Scientist: The target is a helix-turn-helix domain-containing protein from Nitrospirota, possibly just one domain of it. The binder is an antibody Fv facing a largely helical site.

Target sequence: MGTAPKSELMTVAETCRYLKITPRTLYRYLRSRQIPAFKLGKEWRFVRSDLEQWIRDRTRSAVSSSTE

Starting antibody: VH: QVQLVQSGAEVKKPGASVKVSCKASGYTFANNYMHWVRQAPGQGLEWMGYIFPRNGDTKYNEKFKGKATMTSDTSASTAYMELSSLRSDDTAVYYCARPGYGYPGFHYWGQGTTVTVSS VL: DIVMTQSPSTLSASVGDRVTITCKASQSVEDILAWYQQKPGKAPKLLISDASTLQSGVPSRFSGSGSGTEFTLTISSLQPDDFATYFCQQDQSDPWTFGQGTKLEIK

Predicted starting complex, target first:
């Protein structure tokens, strides 16, 4: 885990708003280890730049599947 | 496109160790959990554990604690699994696999590494 | 650990048949269930995620249904390429567990 700026560190609530998904959906991703995250104490935390890259990779994966 | 390329087949004697590698390409290696799954001859699949390469966090299936050690080298985009104190019942195909983006299940699999332990 | 039990263990069928494979979980996995196809000497291939979501590139003759503890994989019109072993898998809770497999053989 890096020393990301405070503005990059996101809570579950912030991540749900960012991804436009429900907390139930986000916890499903977390249980299945599908989304980059780490625990700080008892709470899940997310790095914004990691999430941005995760979204880009998801987009590329969808395009790659449709072309080959 | 995502590719996972594993190291070649290994033949070992009981008591030895083996380290299987899984070189990843086509995605952000550090940002995705890497899982290991084994399949003994003629048998089903068993989840062994995962590593999160960004920070090195691991989780092991209790059955494989003390047997398997999972590591990664982010600069080489490579995950490793070491099996220690090999026994004949460790003979299996070992796969690296990773989940997809927001969907359950393992979307991407290595080709498998056959480890044979002759008793 | 959540035990995944498939039935039947072996299924013999002919090209054109409709086949159904069942997977039962020892406790609820909601809809967090995947189906895989595996041919000899090859890695598993993901067919279905989230119990019913068909993966890209998988023929539409494959479908999945169920939730909670009981799930089915259906092949509506069996093709020669479909003779393989099929596994279900839950990743609702670690340890992630697989069914024992169903071998689909040519009759």
């Amino acid at each position: 885990m890096g020393t990301a700026p405070k503005s990059e560190l996101m809570t579950v609530a912030e991540t749900c708003r960012y991804l436009k998904i429900t907390p139930r959906t986000l916890y499903r991703y977390l249980r299945s280890r599908q989304i980059p995250a780490f625990k700080l104490g008892k709470e899940w935390r997310f790095v914004r730049s990691d999430l941005e890259q995760w979204i880009r990779d998801r987009t590329r994966s969808a395009v790659s599947s449709s072309t080959e | 496109q995502v590719q996972l390329v594993q190291s070649g087949a290994e033949v070992k004697k009981p008591g030895a160790s083996v380290k299987v590698s899984c070189k990843a390409s086509g995605y952000t290696f550090a940002n995705n959990y890497m899982h290991w799954v084994r399949q003994a001859p003629g048998q089903g699949l068993e989840w062994m554990g995962y590593i999160f390469p960004r920070n090195g966090d691991t989780k092991y299936n209790e059955k494989f604690k003390g047997k398997a050690t999972m590591t990664s080298d982010t600069s080489a985009s490579t995950a490793y699994m070491e099996l220690s104190s090999l026994r004949s019942d460790d003979t299996a195909v070992y796969y690296c696999a990773r989940p997809g983006y927001g969907y359950p299940g393992f979307h991407y699999w290595g080709q498998g590494t056959t480890v044979t332990v002759s008793s | 650990d959540i035990v995944m039990t498939q039935s039947p263990s072996t299924l013999s069928a002919s090209v054109g048949d409709r086949v159904t494979i069942t997977c039962k979980a020892s406790q609820s996995v909601e809809d967090i269930l995947a189906w895989y196809q595996q041919k000899p000497g090859k890695a598993p291939k993901l067919l279905i995620s989230d119990a019913s979501t068909l993966q890209s590139g998988v023929p539409s003759r494959f479908s999945g249904s169920g939730s909670g503890t009981e799930f089915t994989l259906t092949i509506s019109s069996l093709q020669p390429d479909d003779f393989a072993t099929y596994f279900c898998q839950q990743d609702q809770s670690d340890p992630w567990t697989f069914g024992q497999g169903t071998k689909l053989e040519i009759k």

Colleague: H: and L: mark the heavy and light chains, numbered sequentially along each, and unprefixed residues are the target's. The light chain faces the basic R28 and R31, both chains meet R33, and the heavy chain covers Q34, P36 and the helix from D50 to A62. All structures and binding outcomes here are computational estimates, and none has been measured.

Scientist: How do you rate H:Y33F, in CDR-H1?

Colleague: Most likely harmful, by the prediction. The tyrosine rests against R33, while the mutant has no reliable modelled pose. Only the hydroxyl is removed, which suggests that it matters here.

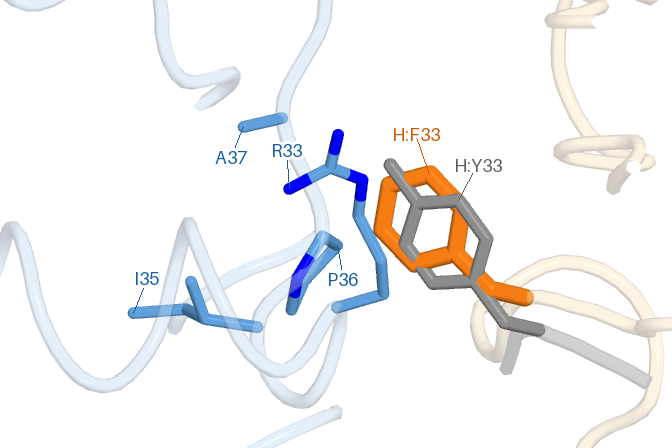
H:Y33F near R33, P36 and A37, with the old side chain gray, the new one orange and target residues blue. Only one of the repeated predictions is pictured each time, with dashes for its possible hydrogen bonds; some don't hold up in repeat predictions, and the text doesn't count them.

Scientist: Tell me whether H:Y50H, in CDR-H2, leaves binding better or worse.

Colleague: Far worse, as computed. This tyrosine both lies against R33 and hydrogen-bonds to it. The mutant cannot be placed with confidence, so I can only infer that the shorter histidine fails to do both jobs. Both tyrosines stay.

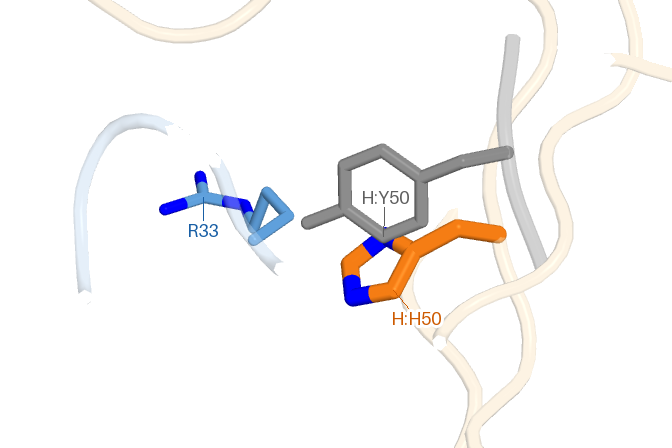
H:Y50H beside target R33.

Scientist: Would H:Y103M, in CDR-H3, bind less well than the starting design?

Colleague: No, it is predicted to bind about as well. Either residue hydrogen-bonds to Q34 through its backbone, which probably makes the ring dispensable. The change is not kept.

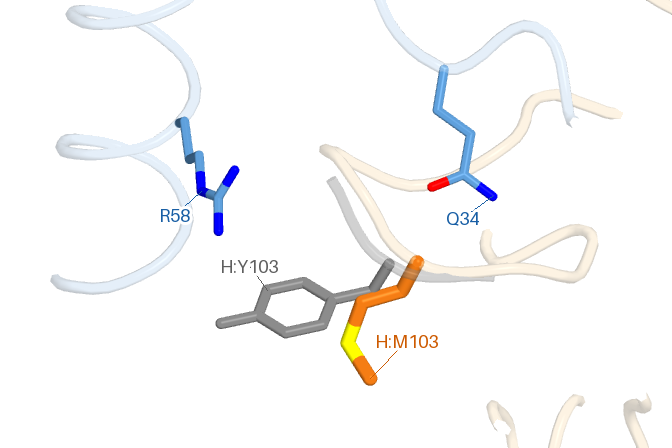
H:Y103M with target Q34 and R58.

Scientist: What happens to binding with L:D91L, in CDR-L3?

Colleague: It is expected to stay put. A backbone hydrogen bond to S32 gives way to leucine packing there, while L:W96 loses its own contact with S32. That looks like an even trade, and the aspartate remains.

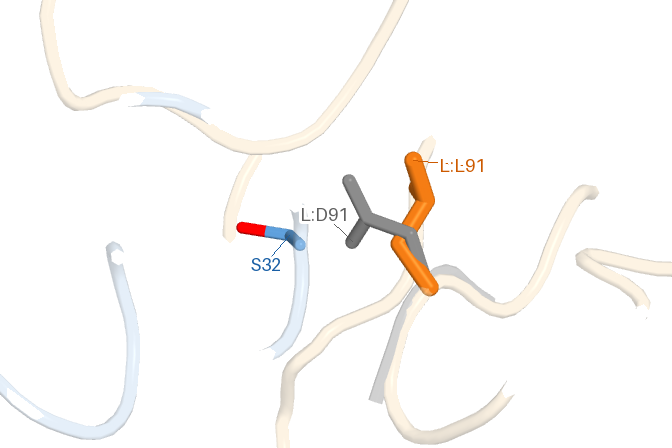
L:D91L beside target S32.

Scientist: Does the H:N31L mutant, in CDR-H1, still hold onto the target as well?

Colleague: Yes, and the prediction is even better. Asparagine touches P36 and D50 and hydrogen-bonds to the D50 backbone. Leucine gives up that bond but touches both residues and Q53 too. The broader packing seems to outweigh this loss, along with lost backbone bonds from H:Y101 to R58 and L:D91 to S32. This becomes the best design so far.

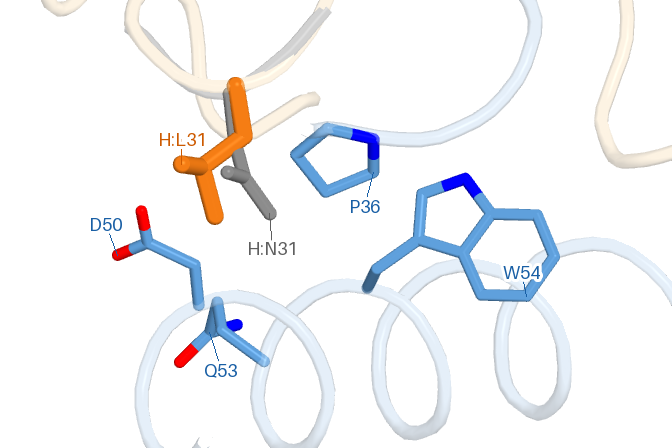
H:N31L among target P36, D50, Q53 and W54.

Scientist: On that background, rate H:R54H, in CDR-H2.

Colleague: Predicted to be harmful. Arginine lies against D50 and forms a salt bridge with it, whereas histidine hardly reaches it. A shorter, mostly uncharged side chain is probably a poor partner for that carboxylate, so arginine stays.

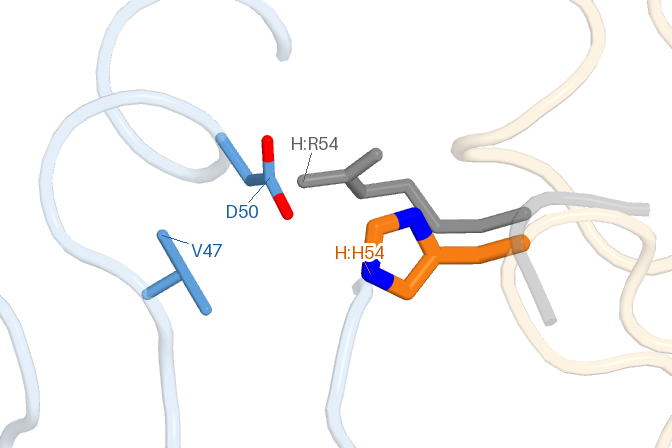
H:R54H with target V47 and D50.

Scientist: Is L:Q92Y, in CDR-L3, better or worse than the best design so far?

Colleague: Neither; modelled binding looks about equal. Glutamine hydrogen-bonds to R31, while tyrosine leans on R31 and bonds to it through the backbone. The two arrangements appear comparable, and glutamine is retained.

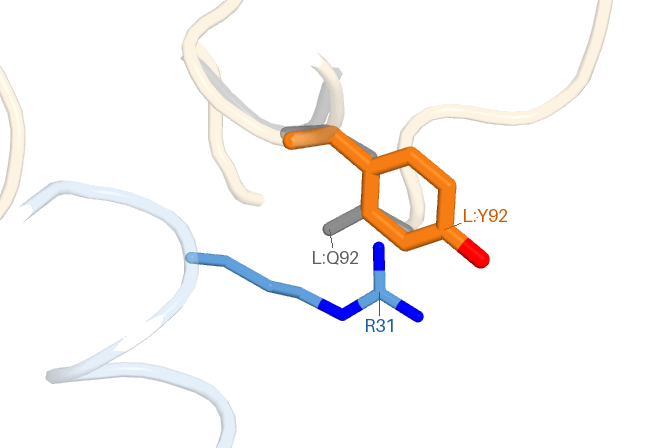
L:Q92Y beside target R31.

Scientist: Would H:L31M bind less well?

Colleague: Yes, less well in the prediction. Of leucine's partners P36, D50 and Q53, methionine keeps only D50. Elsewhere, H:T28 gains a hydrogen bond to Q53 and L:E30 loses a salt bridge to R24. Both side chains are hydrophobic, so leucine's branched shape may be what suits this spot. Leucine stays.

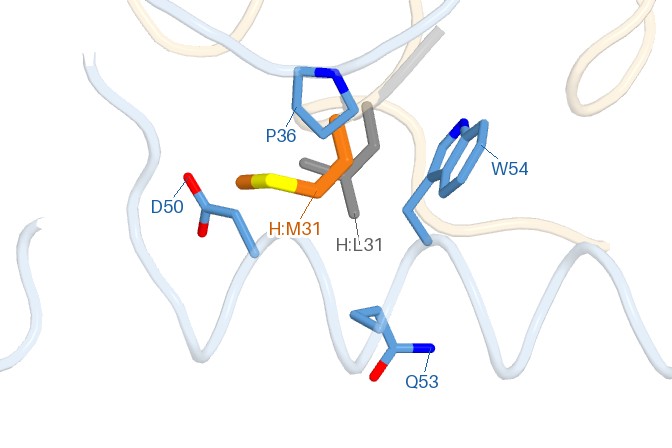
H:L31M among target P36, D50, Q53 and W54.

Scientist: What happens to binding in the H:P104G mutant, in CDR-H3?

Colleague: The computed binding stays about level. Proline only grazes R28, S32 and Q34, and glycine grazes Q34 alone, so there seems little contact to lose. The change is not carried forward.

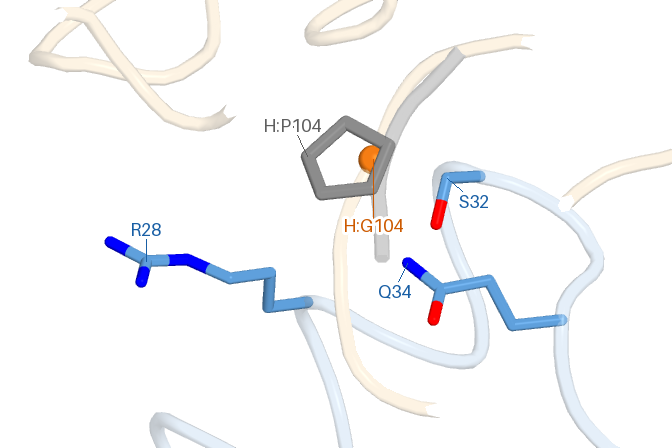
H:P104G with target R28, S32 and Q34.

Scientist: Does H:G26Y, in CDR-H1, hold on as well as before?

Colleague: Yes, it is expected to hold just as well. Neither residue makes lasting contact with the target, so the added ring apparently has nothing to engage. Glycine remains.

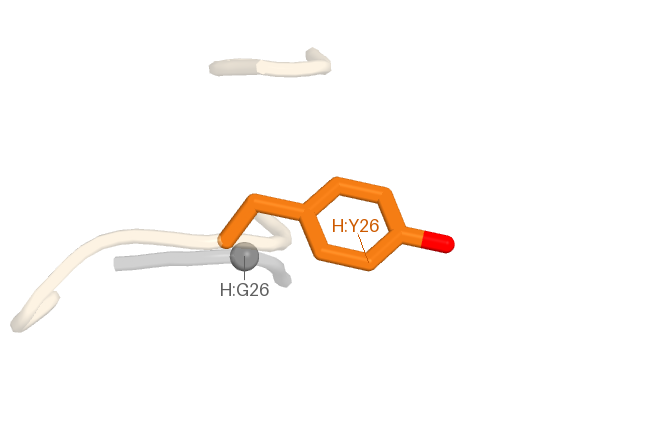
H:G26Y, with no target residue close enough to be drawn.

Scientist: Rate L:I32D, in CDR-L1.

Colleague: Beneficial, according to the prediction. Isoleucine simply rests against R28. Aspartate keeps that contact and forms salt bridges with R28 and R31. R28 also gains a salt bridge from L:D91 and packing from H:P104, although H:Y101 loses contact with W54 and L:E30 its bridge to R24. A negative charge beside two arginines plausibly explains the gain. The change joins H:N31L in the best design so far.

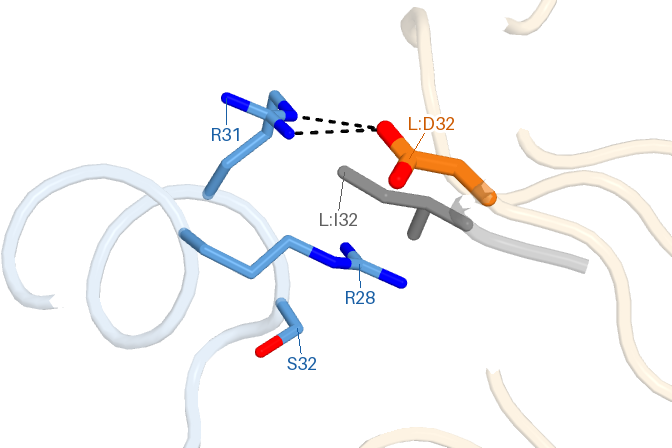
L:I32D with target R28, R31 and S32.

Scientist: Tell me whether H:Y103A makes that design better or worse.

Colleague: Neither; predicted binding is about equal. Alanine keeps the backbone hydrogen bond to Q34, as methionine does, which again suggests that the side chain contributes little. Tyrosine is left in place.

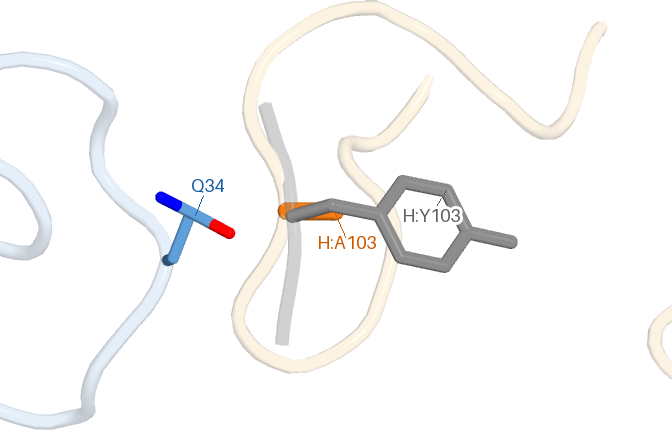
H:Y103A beside target Q34.

Scientist: Would L:D32L bind less well than the best design so far?

Colleague: Yes, it is modelled as weaker. Leucine still touches R28 but cannot form aspartate's salt bridges, and R28 loses its contacts with L:D91 and H:P104. Bridges appear from L:E30 to R31 and L:D31 to R28, seemingly without compensating. With isoleucine and leucine both behind, charge looks like the deciding feature, and aspartate stays.

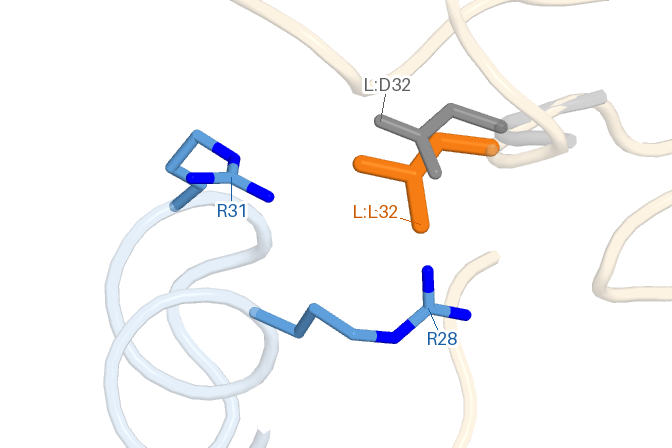
L:D32L with target R28 and R31.

Scientist: What happens to binding with H:G102I, in CDR-H3?

Colleague: It is predicted to go up. In the best design so far, glycine only brushes Y29, Q34 and R58. Isoleucine settles against R58 and A62, while Q34 gains a backbone hydrogen bond from H:G100 and packing from H:P104. The nonpolar side chain probably fills space beside the helix, where arginine's carbon chain and alanine's methyl offer a suitable surface. This change is kept.

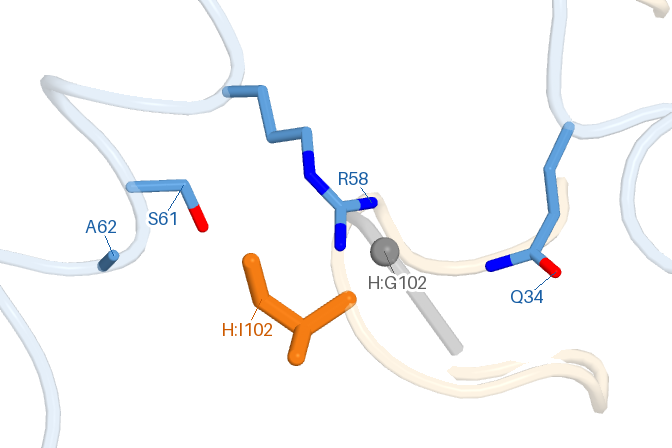
H:G102I among target Q34, R58, S61 and A62.

Scientist: With H:P99V added, also in CDR-H3, does it still hold on as well?

Colleague: Yes, and even better as computed, so valine is kept. Both residues merely skim S32, R33 and Q34, so direct contacts do not explain the result. H:I102 gains a backbone hydrogen bond to Q34 as H:G100 and H:Y103 lose theirs. Removing proline's constraint may let the loop settle differently.

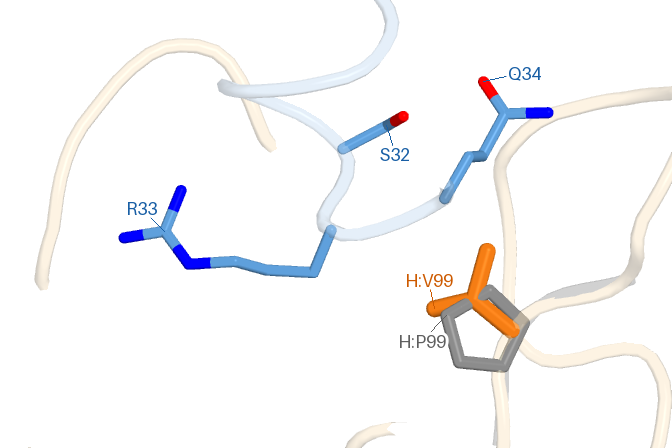
H:P99V with target S32, R33 and Q34.

Scientist: Which design comes out best overall?

Colleague: The one combining H:N31L, H:P99V, H:G102I and L:I32D. Its predicted binding is far better than the start's, and its interface is modelled with confidence.

Final antibody: VH: QVQLVQSGAEVKKPGASVKVSCKASGYTFALNYMHWVRQAPGQGLEWMGYIFPRNGDTKYNEKFKGKATMTSDTSASTAYMELSSLRSDDTAVYYCARVGYIYPGFHYWGQGTTVTVSS VL: DIVMTQSPSTLSASVGDRVTITCKASQSVEDDLAWYQQKPGKAPKLLISDASTLQSGVPSRFSGSGSGTEFTLTISSLQPDDFATYFCQQDQSDPWTFGQGTKLEIK

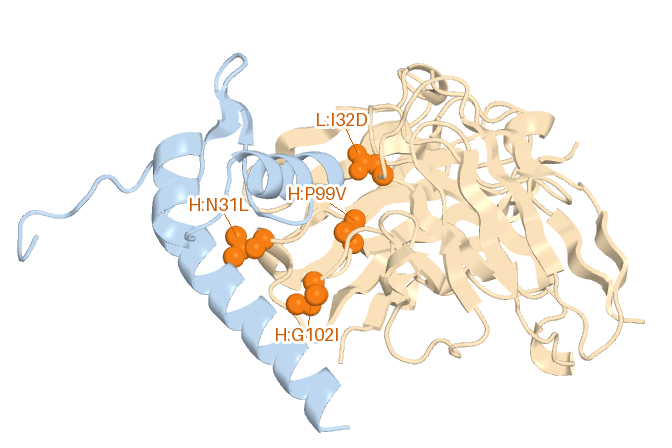
The whole final complex, with the target pale blue, the binder pale orange and side chains that differ from the start as orange spheres.

Scientist: So what does this target want from a binder?

Colleague: The predictions favor matched charges. In the final model, L:D32 pairs with R28 and R31, L:D50 and L:D91 with R28, and L:D94 with R33, while the target's acidic D50 takes the long, positive H:R54. They also favor aromatic residues around R33, where H:Y33 and H:Y50 pack alongside H:H35 and L:W96. Both tyrosines make hydrogen bonds too, H:Y33 to the A37 backbone and H:Y50 to R33.

Along the helix, the preference is for branched hydrophobic side chains: H:L31 against P36, D50 and Q53, and H:I102 against R58, next to H:Y101 lying across D57, R58 and S61. CDR-H3 hydrogen-bonds to Q34 through its backbone, with valine preferred to proline at H:99.

The predictions argue against phenylalanine at H:33, histidine at H:50 or H:54, methionine at H:31 and a hydrophobic residue in place of L:D32. The changes tried at H:26, H:103, H:104, L:91 and L:92 make little predicted difference, though H:P104 and L:D91 gain contacts in later designs and may be less tolerant there.